Biochemist: The target is an anti-sigma regulatory factor from Actinokineospora globicatena: MELRVDASHSQLPLVRTVSAAVAMRRDYDIDSIADLRLLVDEACAMLLGRAVPFGTLEVRLQVAEGGVLVRCVVPVLDEVPLERSGLGWTLVSSLAEWVRDEVRPGPVFSELVIEFGMANRTGQE

The starting binder is an antibody Fv: VH: EVQLVESGGALVQPGRSLRLSCAASGFTFSEYWMHWVRQAPGKGLEWVSGITSKGNTPGYADSVKGRFTISRDNAKNSLYLQVNSLRAEDTALYYCVKDRRKSTSSSSDYEYYAYWGQGTLVTVSS VL: DIVMTQFPLSLPVTPGEPASISCRSSQSLSDISDKNRPDWYLQKPGQSPQLLIYLASKRASGVPDRFSGSGSGTDFTLKISRVEAEDVGVYYCMQNLWWLTFGQGTRLEIK

Predicted complex (target, then binder):
């Protein structure tokens, strides 16, 4: 599943709602859904402060056998890596089973990416 | 340099239990996912169980769910499989497998190598 | 659970001729980063499995260039351009989106 919205904080409620719906359709428990919403919200918030004006926030979600995979992307003006010492990074890295970041070249702007995988505590039952 | 040494395989009667162990060296054990994969004589490879780097999120194949328990001790660089209520169909060579995936990485890093041990043989016979 | 299905299960080949092995998954193996996640293994007689191809198409270190992988989504192929006697063994495709699932194996034999 892929969502593309304006890279603004006003779009975060929609992103959280879509993310929760993905987990609910796979029978995740209430705590896992809350954790996914928190992870997505924080990951996107870290990117939004770096997004170019009028940029697009891309969020992809994929349900795998043991958990859910998420990729968040915004266009950026510079190639400065994502800050890993902040509270946002600490929260994402502690709740997710894995986290990865990158800065990629793009045709006009570089792209700042954060990806993570969150385990499904239902263990798929 | 990477070494995975399995132990604990034996000949046992149905209904008995064993604890399989895997001693890991040559890499930062706590950063990688680990698996058990088995192979019955003359048969194909079957994933049995996996465990993430933090050790709190295991997965199991349906054929062993409820009977087998995977665990890890990151301080001892060791992976374990408790195999309970053994059946004839559990007879196999059990491999310890290092996954290519890490808990934290850069985008340009992708895992090049999965490593396999030599296996430990479990034989379940009455 | 993801099911991996291999065809054929047995593949007798004359040395010097090409070989092709197919693998089909019950669901897409394209991951969140647009990478396809089958790996291919060869198990030679009496040995542990060894990685041949990762991420559908990338050769592992030391693997000869006569081995190639291709495909996307649910359909993947391993090709050997000219089979040699040392290529005998069982070939497995494996998915690794989160946990692992192996195909049934394809036994390659010299006829």
């Amino acid at each position: 599943m892929e969502l593309r919205v304006d890279a603004s904080h006003s779009q975060l409620p929609l992103v959280r709602t879509v993310s929760a719906a993905v987990a609910m359709r796979r029978d995740y428990d209430i705590d896992s859904i809350a954790d996914l919403r928190l992870l997505v919200d924080e990951a996107c918030a870290m990117l939004l402060g770096r997004a170019v004006p009028f940029g697009t926030l891309e969020v992809r979600l994929q349900v795998a056998e043991g958990g859910v995979l998420v990729r968040c992307v915004v266009p950026v003006l510079d190639e400065v890596p994502l800050e890993r010492s902040g509270l946002g990074w600490t929260l994402v890295s502690s709740l997710a089973e894995w986290v990865r970041d990158e800065v990629r070249p793009g045709p006009v702007f570089s792209e700042l990416v954060i990806e993570f995988g969150m385990a499904n505590r239902t263990g798929q039952e | 340099e990477v070494q995975l040494v399995e132990s604990g395989g034996a000949l046992v009667q149905p209904g008995r239990s064993l604890r399989l162990s895997c001693a890991a060296s040559g890499f930062t054990f706590s950063e990688y996912w680990m698996h058990w994969v088995r192979q019955a004589p003359g048969k194909g490879l079957e994933w049995v169980s996996g465990i993430t780097s933090k050790g709190n999120t295991p997965g199991y194949a349906d054929s062993v769910k409820g009977r087998f328990t995977i665990s890890r001790d990151n301080a001892k660089n060791s992976l374990y499989l408790q195999v309970n209520s053994l059946r004839a169909e559990d007879t196999a060579l059990y491999y310890c497998v290092k996954d290519r995936r890490k808990s934290t990485s850069s985008s340009s890093d992708y895992e090049y190598y999965a490593y396999w041990g030599q296996g430990t043989l479990v034989t379940v016979s009455s | 659970d993801i099911v991996m299905t291999q065809f054929p299960l047995s593949l007798p080949v004359t040395p010097g001729e090409p070989a092709s092995i197919s693998c089909r998954s019950s669901q897409s193996l394209s991951d969140i980063s647009d990478k396809n996640r089958p790996d291919w293994y060869l198990q030679k007689p009496g040995q542990s499995p060894q990685l041949l191809i990762y991420l559908a198409s990338k050769r592992a270190s030391g693997v000869p260039d006569r081995f190639s992988g291709s495909g996307s989504g649910t359909d993947f192929t391993l090709k050997i351009s000219r089979v040699e006697a040392e290529d005998v063994g069982v070939y497995y495709c494996m998915q690794n989106l989160w946990w692992l699932t192996f195909g049934q194996g394809t036994r390659l034999e010299i006829k």

Where does it sit?

Structural biologist: LC loops cover the target's strands around R60–R71 and E115, while HC loops meet E97–V99 and the neighboring helix. Numbering is sequential along each chain, and residues without HC or LC are the target's. All structures and binding changes here are computed, not measured.

Biochemist: What does HC T104→R + S106→R + S107→Y do?

Structural biologist: Predicted affinity holds level, so the start remains the incumbent. HC R106 gains a salt bridge to D101 but sits near positive R84, which may cancel the benefit. HC R104 makes little contact, and HC Y107 packs against E102 as serine does.

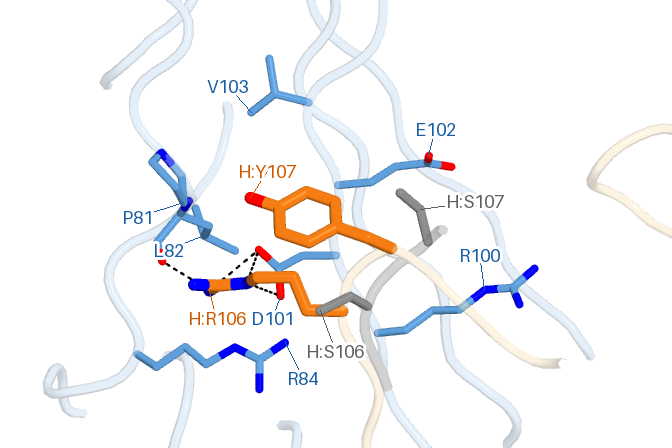
HC S106→R + S107→Y near R84, D101 and E102, with old side chains gray, new ones orange and target residues blue. These views use one predicted model apiece and draw its polar contacts as dashes; a bond that most other predictions lack is treated as absent in the text.

Biochemist: And HC N56→D + S107→A + LC D34→Y?

Structural biologist: It ties in silico. LC Y34 gives up the R60 salt bridge, HC D56 puts negative charge near E97, and HC A107 loosens from E102. New LC contacts with Q62 and G66 may compensate.

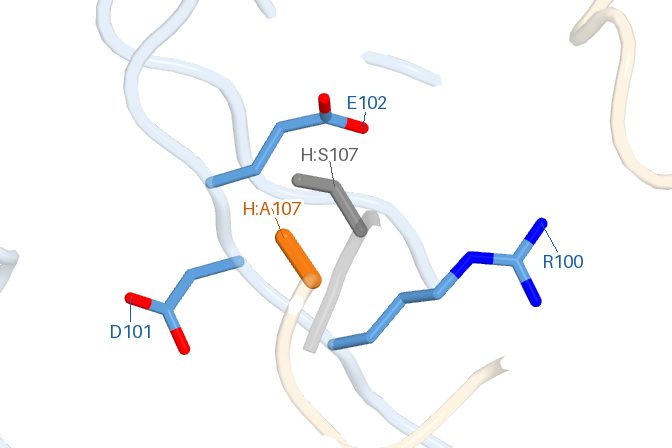
HC S107→A beside R100, D101 and E102.

Biochemist: What about HC S103→W + T104→V?

Structural biologist: This design outperforms in silico and becomes the incumbent. HC W103 keeps the backbone pairing with V99, adding packing and a hydrogen bond at S93. HC V104 rests against W89, which threonine only grazes. Extra nonpolar contact plausibly helps, though neither mutation is isolated.

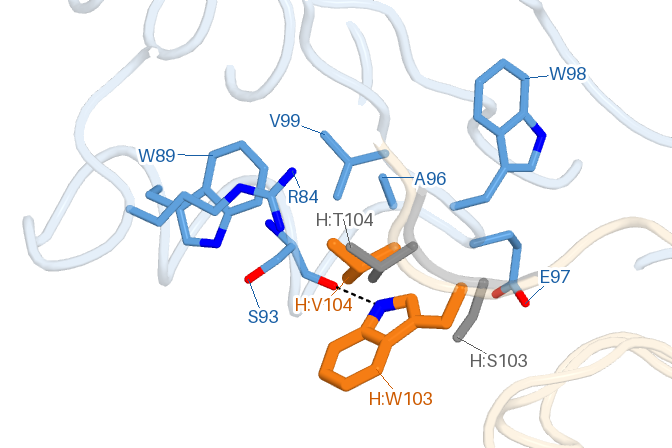
HC S103→W + T104→V among W89, S93 and V99.

Biochemist: How does HC G59→R + LC D31→E fare?

Structural biologist: Predicted affinity hardly moves. HC R59 makes a new salt bridge with E65, and LC E31 reaches M1 and Q62. Possibly offsetting this, LC S30 and I32 lose their backbone bonds to Q62.

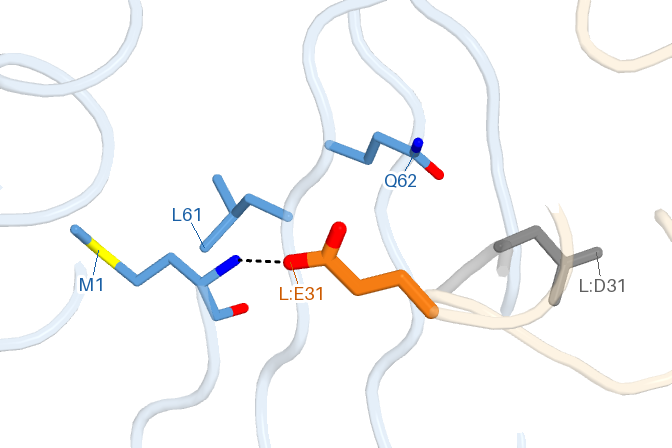
LC D31→E near M1 and Q62, with the old binder laid onto the new pose.

Biochemist: Then HC T57→N + LC I32→E?

Structural biologist: It is inferior by the score. HC N57 stays against A119 and adds a bond to E97, but LC E32 abandons isoleucine's backbone bonds and its packing across R60–Q62 and L69–R71. Charge probably suits that partly nonpolar patch poorly.

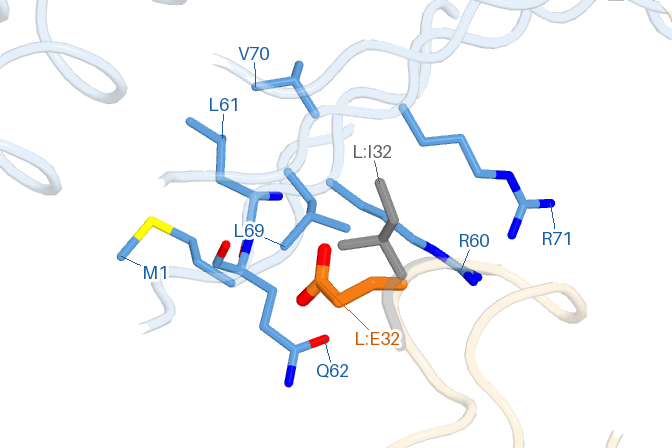
LC I32→E facing R60, Q62, L69 and R71.

Biochemist: What comes of HC W33→F + V104→T?

Structural biologist: The score shows a draw. HC F33 meets E97 instead of W98, and HC T104 lets go of W89. HC W103 trades S93 and V99 for W98, so contacts seem mostly redistributed.

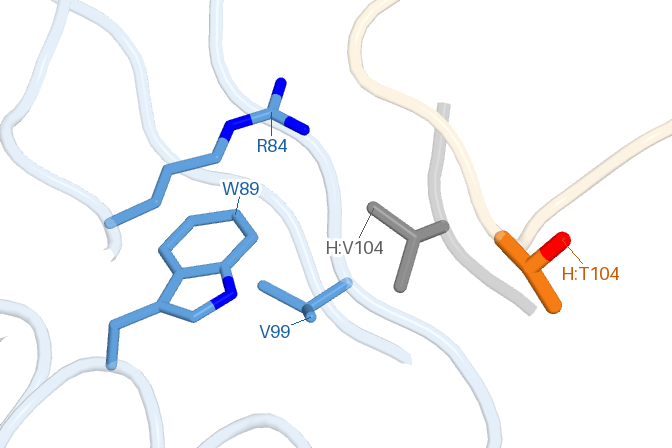
HC V104→T near R84, W89 and V99.

Biochemist: And HC S106→F + LC S30→N?

Structural biologist: Predicted affinity is essentially unchanged. HC F106 finds as little to touch as serine. LC N30 retains the Q62 bond, which uses the binder's backbone and so need not depend on the side chain.

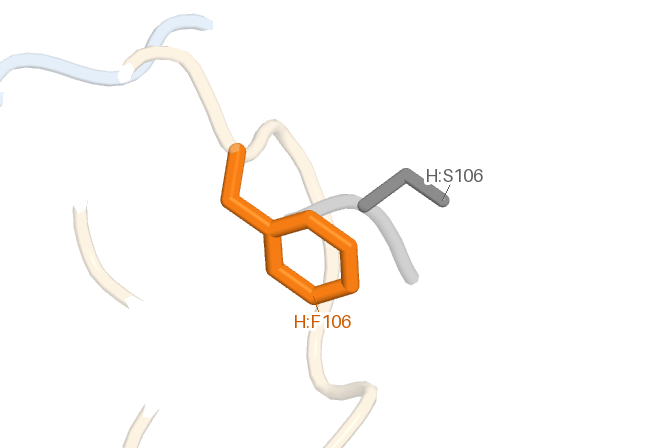
HC S106→F, with the old binder laid onto the new pose and no target residue near enough to draw.

Biochemist: What about HC T57→Q + LC W98→H?

Structural biologist: It underperforms badly in silico, with no reliable binding mode. In the incumbent, HC T57 touches A119, and LC W98 spreads over G66, G67, L69, G117 and A119. Smaller, more polar histidine probably cannot cover that surface, though either mutation could be responsible.

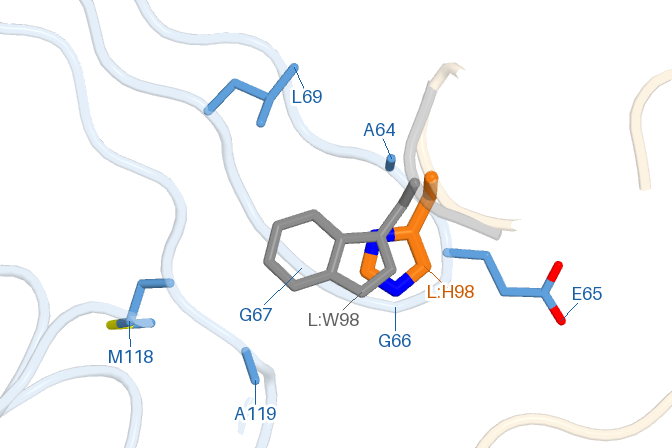
LC W98→H by G66, G67, L69 and A119.

Biochemist: How about HC T57→I + S107→T?

Structural biologist: Predicted affinity falls sharply. Yet HC I57 adds G66 and E97 to its A119 contact, and HC T107 adds backbone pairing with D101. The cost may lie in the LC, which loses hydrogen bonds to Q62 and R71.

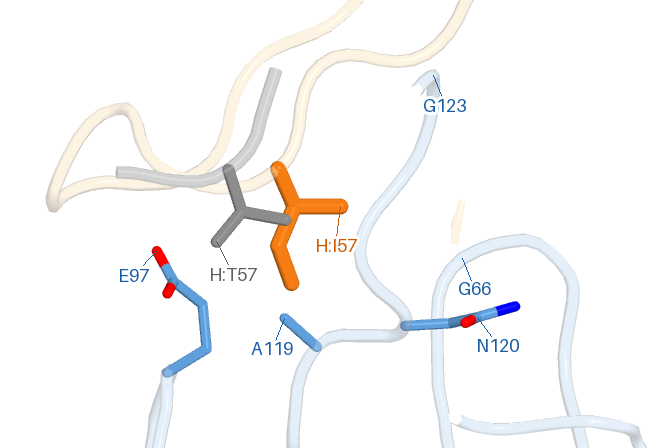
HC T57→I near G66, E97 and A119.

Biochemist: And HC T57→I + S105→L?

Structural biologist: This is far inferior by the score, and its placement is uncertain. The incumbent's HC S105 makes backbone bonds to R84, V99 and D101, where leucine might crowd. But two large losses now share HC I57, making it a suspect too.

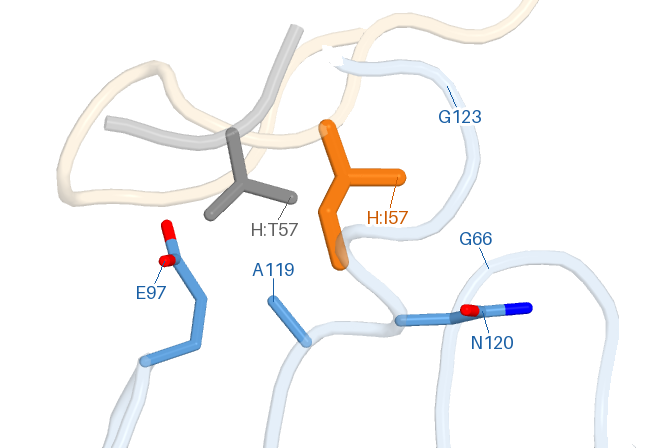
HC T57→I with G66, E97, A119 and N120.

Biochemist: What does HC S105→A + LC S30→L + I32→V give?

Structural biologist: Predicted affinity rises, making this the incumbent. LC V32 preserves the backbone bonds and most of isoleucine's packing, exchanging V70 for E115, and LC L30 still bonds to Q62. HC A105 loses serine's backbone bonds, but LC Q27 gains a bond to V63 and LC L97 meets Q62. A better seated LC may explain the gain.

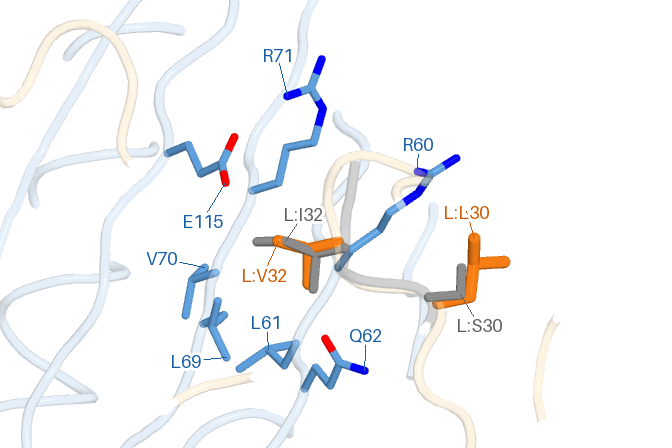
LC S30→L + I32→V against R60, Q62, L69 and E115.

Biochemist: What follows from HC S106→N + S107→G?

Structural biologist: It is superior by the score and takes over as incumbent. Both serines scarcely reach the target, whereas HC N106 packs against R84 and hydrogen-bonds to it, as suits a neutral amide. HC G107 touches little but may let the loop adjust. HC S53 and K54 also gain backbone bonds to E97.

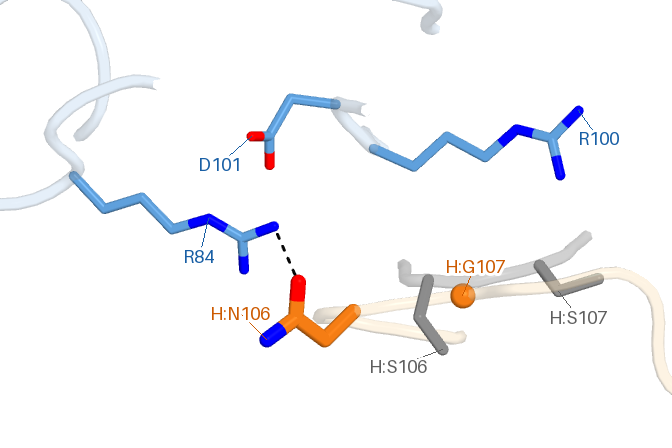
HC S106→N + S107→G near R84, R100 and D101.

Biochemist: And HC T52→Y + LC L30→R?

Structural biologist: Predicted affinity drops steeply. HC Y52 packs against E97 and A119 but loses threonine's hydrogen bond to E97, and the backbone bonds from HC S53 and K54 go too. LC R30 keeps its Q62 bond, so I suspect the bulky tyrosine.

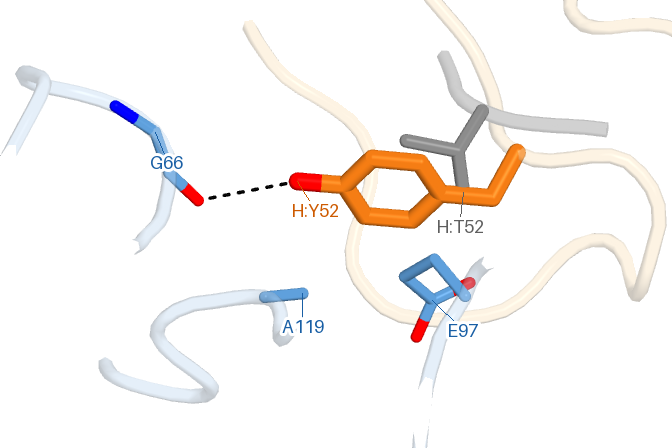
HC T52→Y beside G66, E97 and A119.

Biochemist: What about LC Q27→W + W98→Q?

Structural biologist: It underperforms heavily in silico, without a trustworthy pose. The mutations remove the glutamine that bonds to V63 and the tryptophan that covers the G66–G117 surface and bonds to G66. Both designs replacing LC W98 collapse, suggesting an anchor, though each carries another mutation.

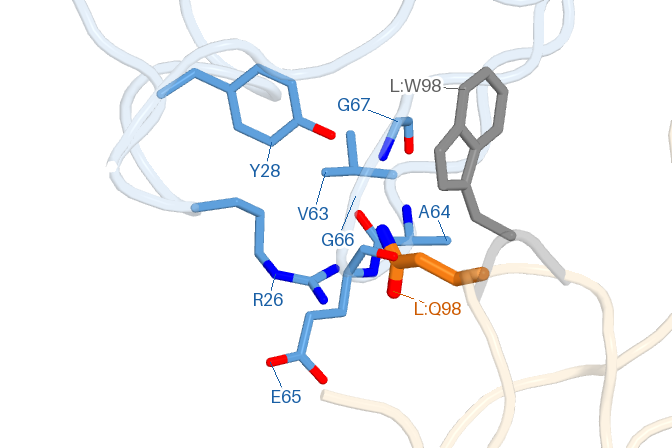
LC W98→Q near A64–G67, with the variant laid onto the earlier design's pose.

Biochemist: How does HC S53→T + K54→R + A105→V do?

Structural biologist: Predicted affinity falls. HC T53 loses the backbone bond to E97, and HC R54 lacks lysine's bonds to the S93 and A96 backbone. HC V105 swaps an R84 bond for packing on W89. The lost hydrogen bonds may outweigh that packing.

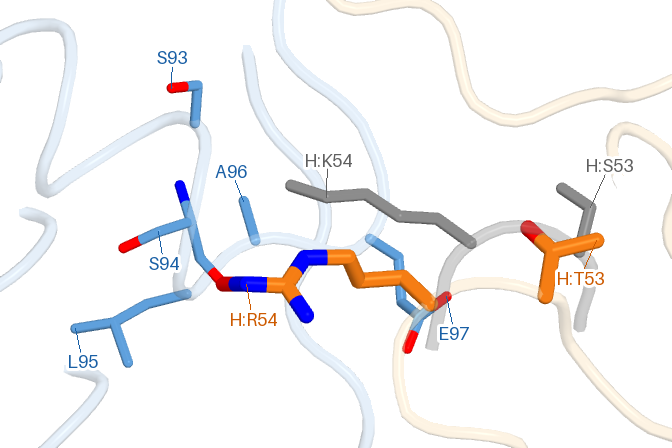
HC S53→T + K54→R along S93–E97.

Biochemist: And HC K54→H + D109→W?

Structural biologist: It matches the incumbent in silico without displacing it. HC H54 loses S93 and S94 but still bonds to A96 and E97. HC W109 packs against W98 and R100, where aspartate makes little contact, with no evident net benefit.

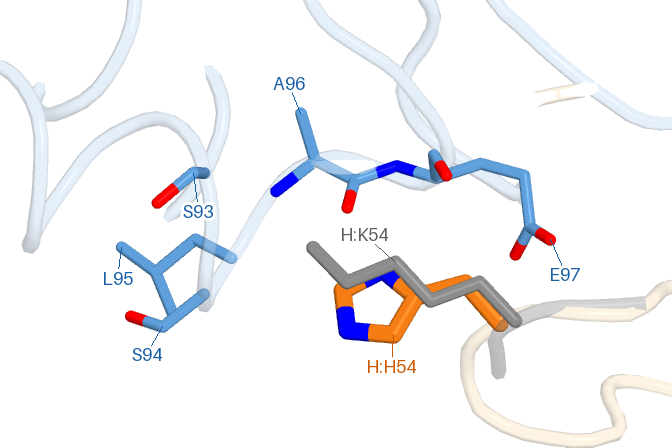
HC K54→H along S93–E97.

Biochemist: Which design comes out best overall?

Structural biologist: The one carrying HC S103→W + T104→V + S105→A + S106→N + S107→G + LC S30→L + I32→V. It far outperforms the start in silico, with a confidently modelled interface: VH: EVQLVESGGALVQPGRSLRLSCAASGFTFSEYWMHWVRQAPGKGLEWVSGITSKGNTPGYADSVKGRFTISRDNAKNSLYLQVNSLRAEDTALYYCVKDRRKWVANGSDYEYYAYWGQGTLVTVSS VL: DIVMTQFPLSLPVTPGEPASISCRSSQSLLDVSDKNRPDWYLQKPGQSPQLLIYLASKRASGVPDRFSGSGSGTDFTLKISRVEAEDVGVYYCMQNLWWLTFGQGTRLEIK

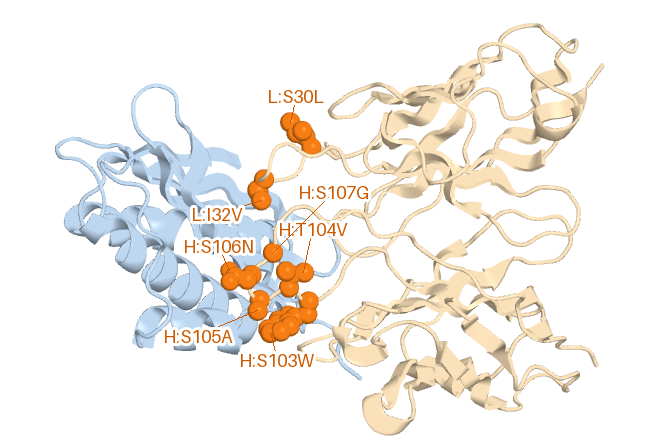
The final complex, target pale blue and binder pale orange, with side chains differing from the start as orange spheres.

Biochemist: So what does this target want?

Structural biologist: The predictions favor a large aromatic at LC 98 over the glycine-rich surface, and a branched nonpolar residue at LC 32 against L69 and its neighbors, with backbone bonding along R60–Q62. Around E97 they favor small hydroxyl side chains at HC 52 and 53, with lysine or histidine at HC 54. In the third HC loop they favor tryptophan at 103 by the target's W98, a small residue at 105, and asparagine at 106 facing R84, followed by glycine.

They argue against charge at LC 32, bulk at HC 52, and replacing LC W98 or HC T57, although those mutations always come with others. An added salt bridge is no guarantee of a predicted gain.